Target, an archaeal transcriptional regulator (possibly a single domain of it): MLKRHIIVLRKVMDSGPIGIMKLSMETKIPDHQVRYSLRVLEQQGLITPTTQGAVASKSAHEAHSGFNTEFGKIREMMTDIEETGSE

Starting binder, a nanobody of 116 residues: QVQLVESGGGLVRTGGSLRLSCAASGSTFSFKVMKWYRQAPGLQREWIATIFKKYPPIYASSVEGRFTGSRENEETVYLYLNNLEPEDTAVYYCEVYDIKNSRFYWGQGTQVTVSS

The predicted pose of the binder on its target:
């Protein structure tokens, strides 16, 4: 589900560097689903893995510009991503 | 309650430099991430830098190599603006995420004006 990937990305942007366990705890998303979302986000160039956890890339920040945190451009970039049977 | 105050803006000539500061007051909690944004007249706000506690700062492509962010202490972050251009004219804002309270705070902004 596109919504899950955006939830994970938002948390990484606000709290990174952040690891899978802390992401899972704070988003209430199971850790294996968090790991999958991070892989998808990395493939889209929206996060970078580091030894301290995931960090949002400059591309993610530039696409999410402004205080009124509209994810419109990020949603457009991820529109073709579908997860059948996932939340 | 947390308040953020940006300061250090002013009028400079093209090629000039400024140091902006973002100071939190009324708080004893630590900020992990502090972001800088700017807004020029008639344009959308633009992210320009993210200053971390334990990771090197990251910058928007428009300012990379010219702007440098640093963390002075748990309550104050600086943004050094070098080699300024007229296109850098904007109100500069800082934003923090308070992990403890799961809440964002931002300040009123500081004006930077770059003349030809």
């Amino acid at each position: 589900m596109l919504k899950r990937h955006i939830i994970v990305l938002r948390k990484v942007m606000d709290s990174g560097p952040i690891g899978i366990m802390k992401l899972s705890m704070e988003t209430k998303i199971p850790d294996h689903q968090v790991r999958y979302s991070l892989r998808v986000l990395e493939q889209q160039g929206l996060i970078t893995p580091t030894t301290q956890g995931a960090v949002a890339s400059k591309s993610a920040h530039e696409a999410h510009s402004g205080f009124n945190t509209e994810f419109g451009k990020i949603r457009e970039m991820m529109t073709d991503i579908e997860e059948t049977g996932s939340e | 309650q947390v308040q953020l105050v940006e300061s250090g803006g002013g009028l400079v000539r093209t090629g000039g430099s400024l140091r902006l500061s973002c100071a939190a007051s009324g708080s004893t909690f630590s900020f992990k991430v502090m972001k800088w944004y700017r807004q020029a007249p008639g344009l959308q706000r633009e992210w320009i830098a993210t200053i971390f506690k334990k990771y090197p700062p990251i910058y928007a492509s428009s300012v990379e190599g010219r702007f440098t962010g640093s963390r002075e202490n748990e309550e104050t972050v600086y943004l050094y603006l070098n080699n300024l251009e007229p296109e850098d004219t904007a109100v500069y804002y800082c934003e923090v995420y308070d992990i403890k309270n799961s809440r964002f705070y931002w300040g009123q902004g500081t004006q930077v004006t770059v003349s030809s």

The site took in the target's helical Asp14 and Ser15, the adjoining loop at Gly16 and Pro17, a loop and strand bearing Thr50, Gln52 and Val55, and helical residues from Lys58 to Phe67. The binder's CDRs covered mainly the first of these regions through to Val55, while its framework lay along the last. Numbering is sequential along each chain and follows no antibody scheme. All structures and binding effects described here were computed, and none was measured.

## Mutant 1: Tyr55→Trp

With Tyr55→Trp, the binder's predicted hold on the target loosened. In the starting design, this CDR2 tyrosine rested against the target's Pro17, Thr50 and Val55. The mutant could not be placed reliably on the target, so it is only an inference that the larger ring fitted poorly. The starting design remained the current lead.

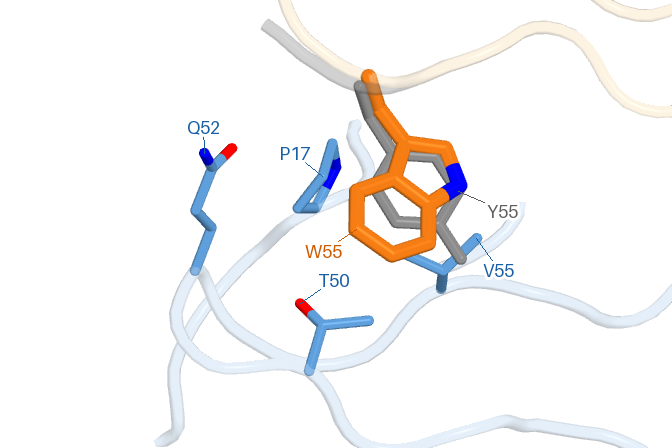
Tyr55→Trp, with the old side chain in gray, the new one in orange, and the target's Pro17, Thr50, Gln52 and Val55 in blue. Throughout, dashed lines are the polar contacts of just the one model drawn; the text follows the consensus of the predictions, so the two can differ.

## Mutant 2: Ile58→Val

Against the current lead, Ile58→Val likely lost on predicted binding. Ile58, in CDR2, lay against the target's His61. Valine is one carbon smaller and may have fallen short of it, but there was no dependable model of the complex to confirm this. Isoleucine stayed.

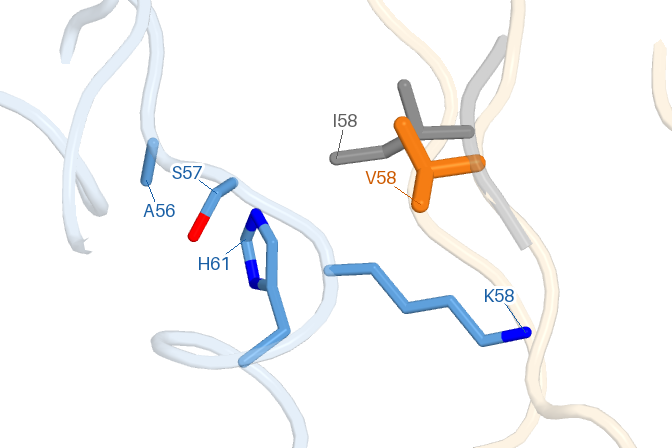
Ile58→Val beside the target's Ala56, Ser57, Lys58 and His61.

## Mutant 3: Tyr55→Ala

Tyr55→Ala was predicted to be affinity-reducing. Alanine removed the ring that had met the target's Pro17, Thr50 and Val55, and the binder's placement was again uncertain. Since both a larger and a smaller side chain fared worse, tyrosine seemed well matched in size and shape to this largely nonpolar patch, and it was retained.

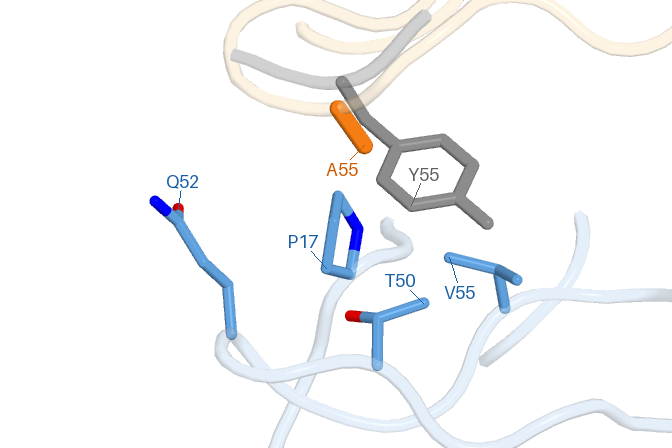
Tyr55→Ala beside the target's Pro17, Thr50, Gln52 and Val55.

## Mutant 4: Tyr59→Asn

In the model, the Tyr59→Asn mutant engaged the target about as strongly as the current lead did. Either side chain at this CDR2 position only grazed the target's Lys58, so little was at stake locally. The binder's Trp106 lost contact with the target's Phe67 at no evident cost. The substitution was not kept.

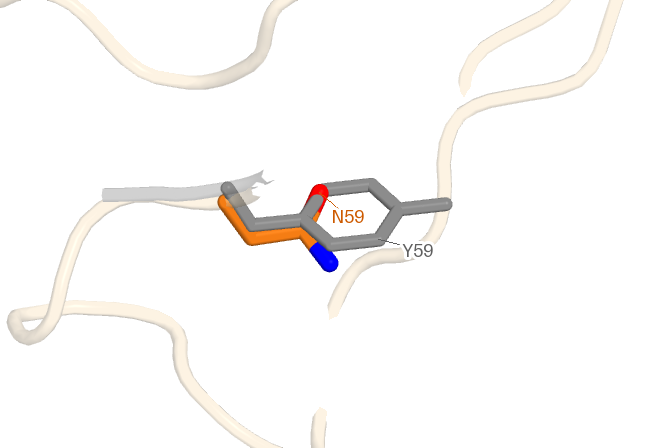
Tyr59→Asn, with no target residue near enough to be drawn.

## Mutant 5: Phe104→Arg

Phe104→Arg probably left the binder gripping more tightly, according to the prediction. In CDR3, phenylalanine had offered only a nonpolar ring to the target's Asp14, whereas arginine formed a salt bridge with it. That pairing apparently outweighed both the nearby positive charge of the target's Arg10 and the loss of contact between the binder's Tyr37 and the target's Gly66 and Phe67. This mutant became the current lead.

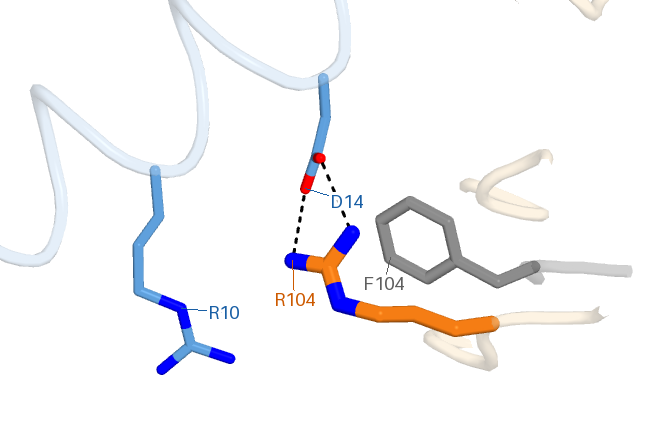
Phe104→Arg beside the target's Arg10 and Asp14.

## Mutant 6: Phe52→Tyr

Applied to the current lead, Phe52→Tyr favored predicted binding. The CDR2 phenylalanine had lain against the target's Gly16 and Val55, while tyrosine lay against Gly16 and Pro17. Its added hydroxyl made no identified hydrogen bond, so a better seating of the ring on the loop is only a possible explanation. Tyr52 was carried forward with Arg104.

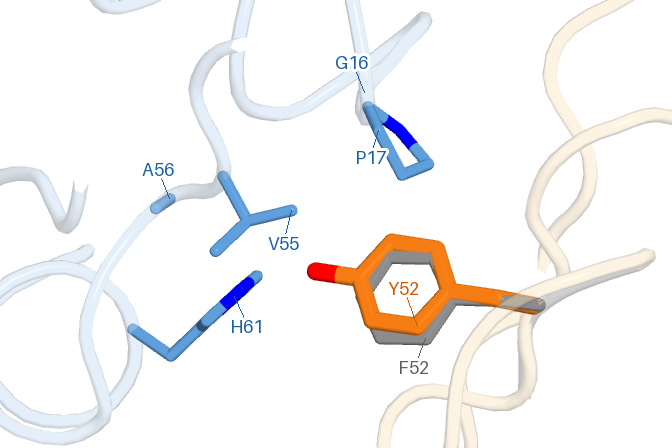
Phe52→Tyr beside the target's Gly16, Pro17, Val55, Ala56 and His61.

## Mutant 7: Lys54→Glu

With Lys54→Glu, the modelled hold on the target was essentially unchanged. This CDR2 residue hydrogen-bonded to the target's Gln52 through its own backbone, both before and after, which may be why reversing the side chain's charge mattered so little. The current lead kept lysine.

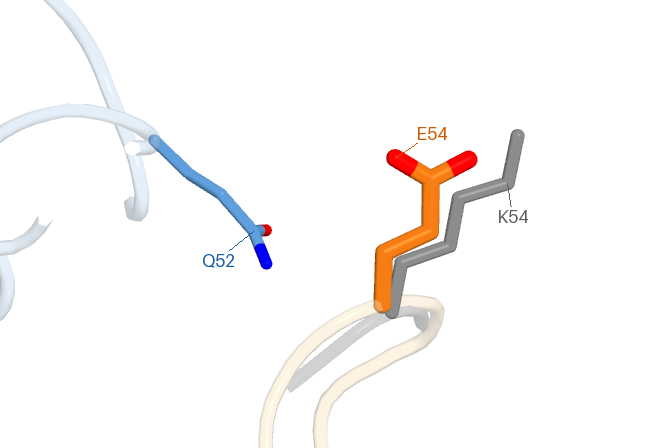
Lys54→Glu beside the target's Gln52.

## Mutant 8: Val33→Tyr

Against the current lead, Val33→Tyr likely came off worse in computed binding. Val33, in CDR1, touched the target's Asp14 and Ser15, but tyrosine kept only Asp14. The binder's Thr50 also parted from the target's His61. The ring may have been too bulky to sit close against the end of the target's helix, and it was not adopted.

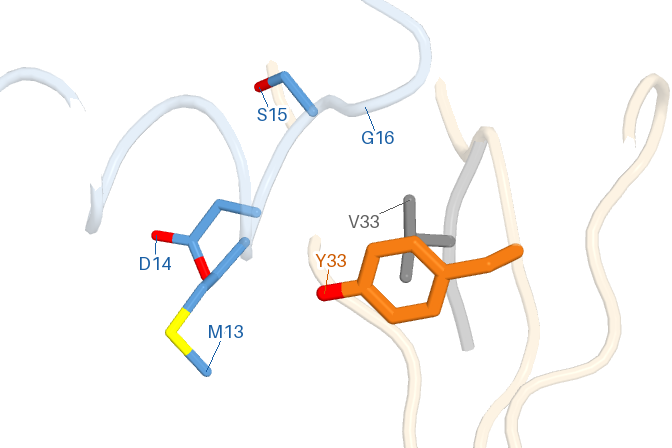
Val33→Tyr beside the target's Met13, Asp14, Ser15 and Gly16.

## Mutant 9: Tyr59→Gln

Tyr59→Gln was computed to be about affinity-neutral. Glutamine, like tyrosine, hardly reached the target's Lys58. Elsewhere, hydrogen bonds appeared from the binder's Thr50 to the target's His61 and from the binder's Tyr52 to the backbone of the target's Ala56, while Tyr52 left the target's Pro17. These shifts brought no clear net gain, and the current lead stood.

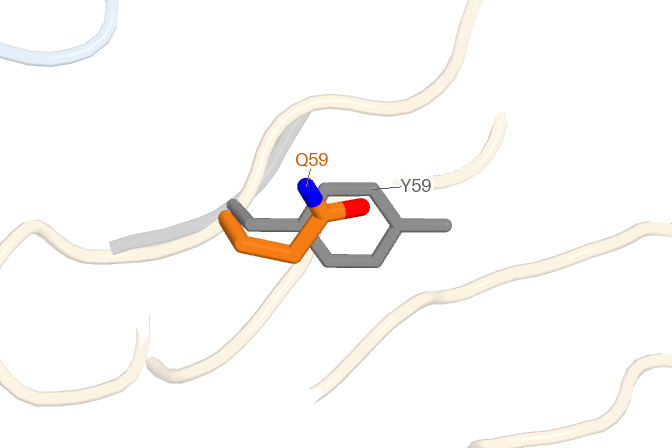
Tyr59→Gln, with no target residue within drawing distance.

## Mutant 10: Lys35→Asn

The Lys35→Asn mutant was predicted to engage the target about as strongly as the current lead. In this comparison the CDR1 lysine only brushed the target's Met13, Asp14 and His61, and asparagine brushed His61 alone. The binder's Thr50 and Ile58 both drew away from that histidine without an apparent penalty. Lysine was retained.

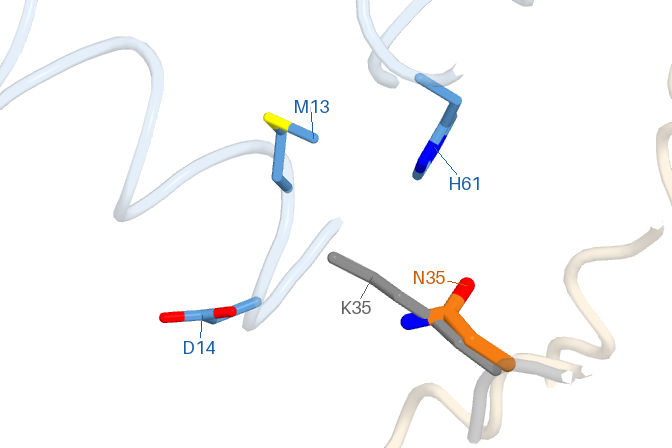
Lys35→Asn beside the target's Met13, Asp14 and His61.

## Mutant 11: Arg104→Phe

Arg104→Phe, a return to the starting residue, probably left the modelled complex less tightly bound. The ring touched the target's Asp14 and Asn68 but could not form the salt bridge to Asp14. This supported the inference that charge pairing was worth more here than nonpolar contact. Arg104 stayed.

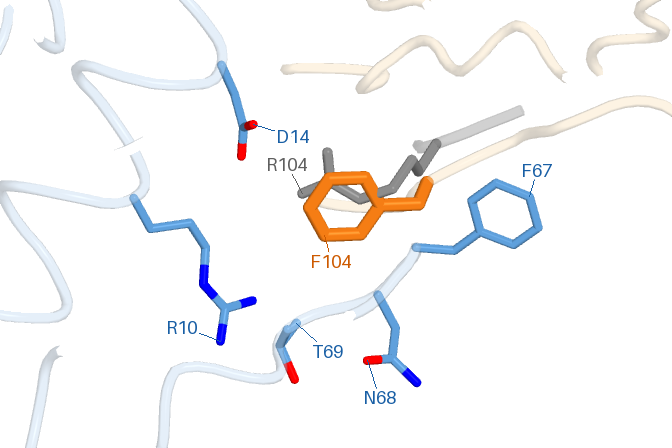
Arg104→Phe beside the target's Arg10, Asp14, Phe67, Asn68 and Thr69.

## Mutant 12: Val33→Asn

Applied to the current lead, Val33→Asn favored binding in the prediction. Valine's contact with the target's Asp14 and Ser15 gave way to a hydrogen bond with the backbone of its Gly16. Given the earlier result with tyrosine, this spot seemed to suit a compact polar group able to pair with exposed backbone.

Other contacts shifted too. The binder's Ala60 met the target's Glu62, the binder's Lys32 lost its hydrogen bond to the target's Ser15 backbone, and the binder's Thr50 and Ile58 eased off the target's His61. Asn33 joined Tyr52 and Arg104 in the current lead.

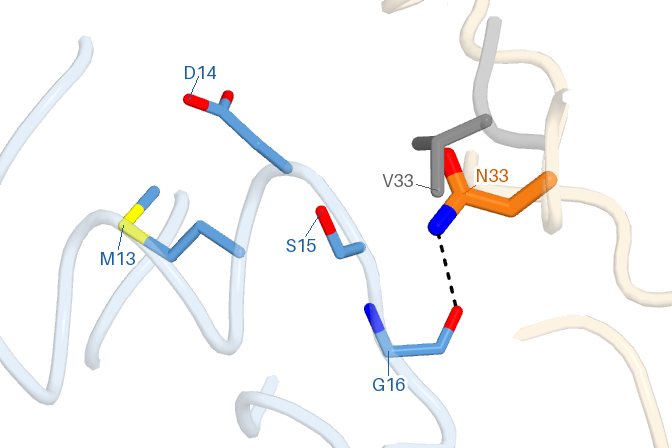
Val33→Asn beside the target's Met13, Asp14, Ser15 and Gly16.

## Mutant 13: Ile58→Leu

With Ile58→Leu, the expected hold on the target stayed about the same. By now isoleucine only skimmed the target's Ala56, Ser57, Lys58 and His61. Leucine settled against Ser57, while the binder's Ala60 lost the target's Glu62. The exchange between side chains of equal size looked like an even trade and was not kept.

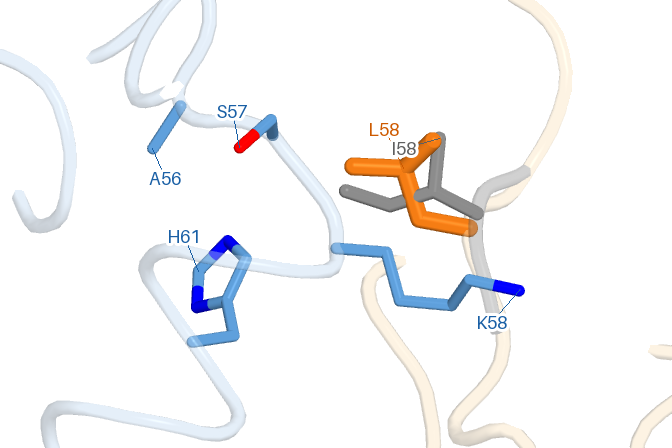
Ile58→Leu beside the target's Ala56, Ser57, Lys58 and His61.

## Mutant 14: Lys35→Arg

Against the current lead, Lys35→Arg likely lost on predicted binding, and by a wide margin. In that lead, lysine hydrogen-bonded to the backbone of the target's Met13 and leaned on its His61. Arginine kept the hydrogen bond, gave up His61 and formed a salt bridge with the target's Asp14.

The binder's Lys32 also regained its bond to the target's Ser15 backbone, and the binder's Glu95 no longer sat close to the like-charged Asp14. These mostly attractive changes did not explain the large drop, although the bulkier arginine may have been hard to accommodate. Lysine stayed.

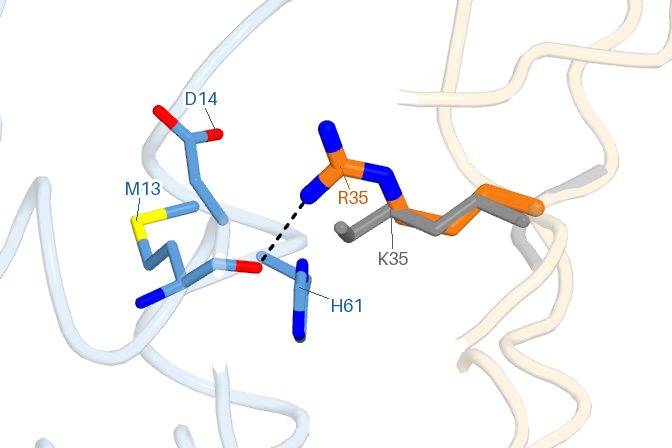
Lys35→Arg beside the target's Met13, Asp14 and His61.

## Mutant 15: Tyr97→Arg

Tyr97→Arg was predicted to be strongly affinity-reducing. The CDR3 tyrosine lay against the target's Asp14, and arginine kept that contact while adding a salt bridge. The binder's Lys32 and Glu95 changed as in the previous mutant, but its Lys35 lost the target's His61 and its Ile99 lost the target's Ser15. With the binder's Arg104 already paired to Asp14, another arginine may have added little while unsettling its neighbors. Tyrosine was retained.

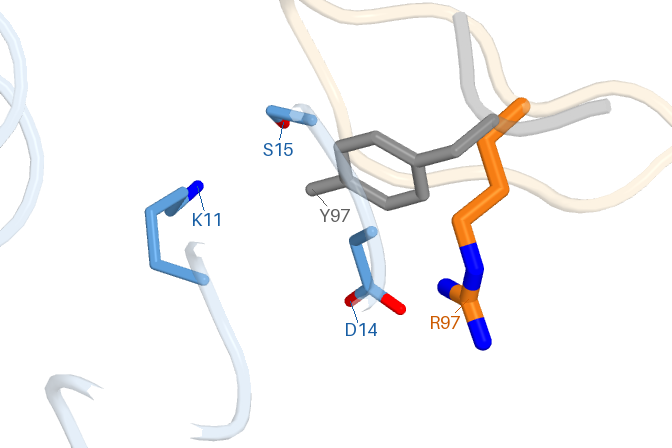
Tyr97→Arg beside the target's Lys11, Asp14 and Ser15.

## Mutant 16: Tyr59→Arg

As modelled, the Tyr59→Arg mutant engaged the target about as strongly as the current lead did. Arginine made only glancing contact with the target's Lys58, as tyrosine had, presumably too little for their like charges to matter. The substitution was not kept.

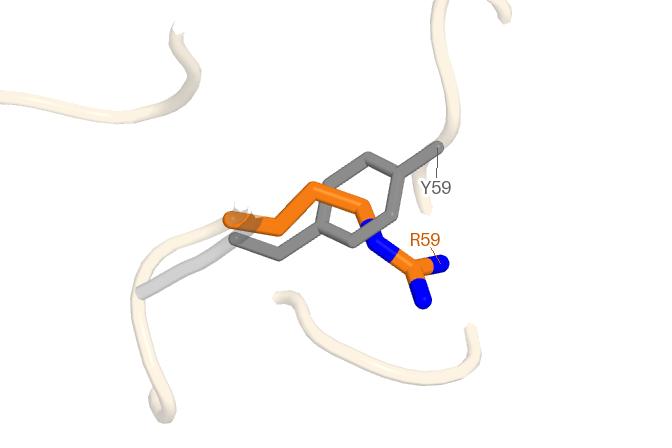
Tyr59→Arg, with no target residue close enough to appear.

## The resulting design

The best design overall was mutant 12, which carried Val33→Asn/Phe52→Tyr/Phe104→Arg. Its predicted binding was far better than that of the starting design, and its interface was modelled with moderate confidence.

Final sequence: QVQLVESGGGLVRTGGSLRLSCAASGSTFSFKNMKWYRQAPGLQREWIATIYKKYPPIYASSVEGRFTGSRENEETVYLYLNNLEPEDTAVYYCEVYDIKNSRRYWGQGTQVTVSS

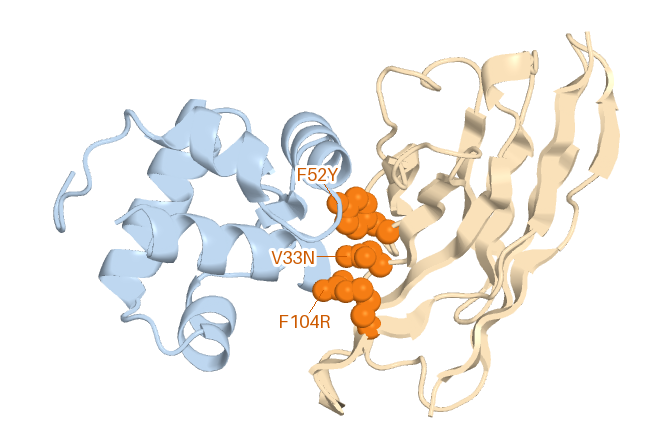
The whole final complex, with the target in pale blue, the binder in pale orange, and the side chains of Val33→Asn/Phe52→Tyr/Phe104→Arg as orange spheres.

## What the target wants from a binder

The predictions favored a close chemical match to the target's stretch from Met13 to Pro17. On the binder, that meant arginine at 104 to pair with Asp14, a compact asparagine at 33 to bond with the Gly16 backbone, and tyrosines at 52 and 55 to cover the target's Gly16, Pro17, Thr50 and Val55 between them. The binder's Lys32 and Lys35 added hydrogen bonds to the target's backbone, while its Tyr97 and Ile99 rested on the target's Asp14 and Ser15 respectively.

In the framework, the binder's Trp47 lay on the target's Lys58, His61 and Glu62, with polar contacts nearby from the binder's Arg45, Ser61 and Glu64. None of these was varied, so their importance was inferred from contacts alone. Binder positions 54 and 59 tolerated every substitution tried but gained nothing.

The predictions argued against tryptophan or alanine at 55, a bulky ring at 33 and, at least in the starting design, a shorter side chain at 58. They most strongly disfavored arginine at 35 or 97: a salt bridge to the target's Asp14 appeared to help from position 104, but adding another from either position came with a large loss in predicted binding.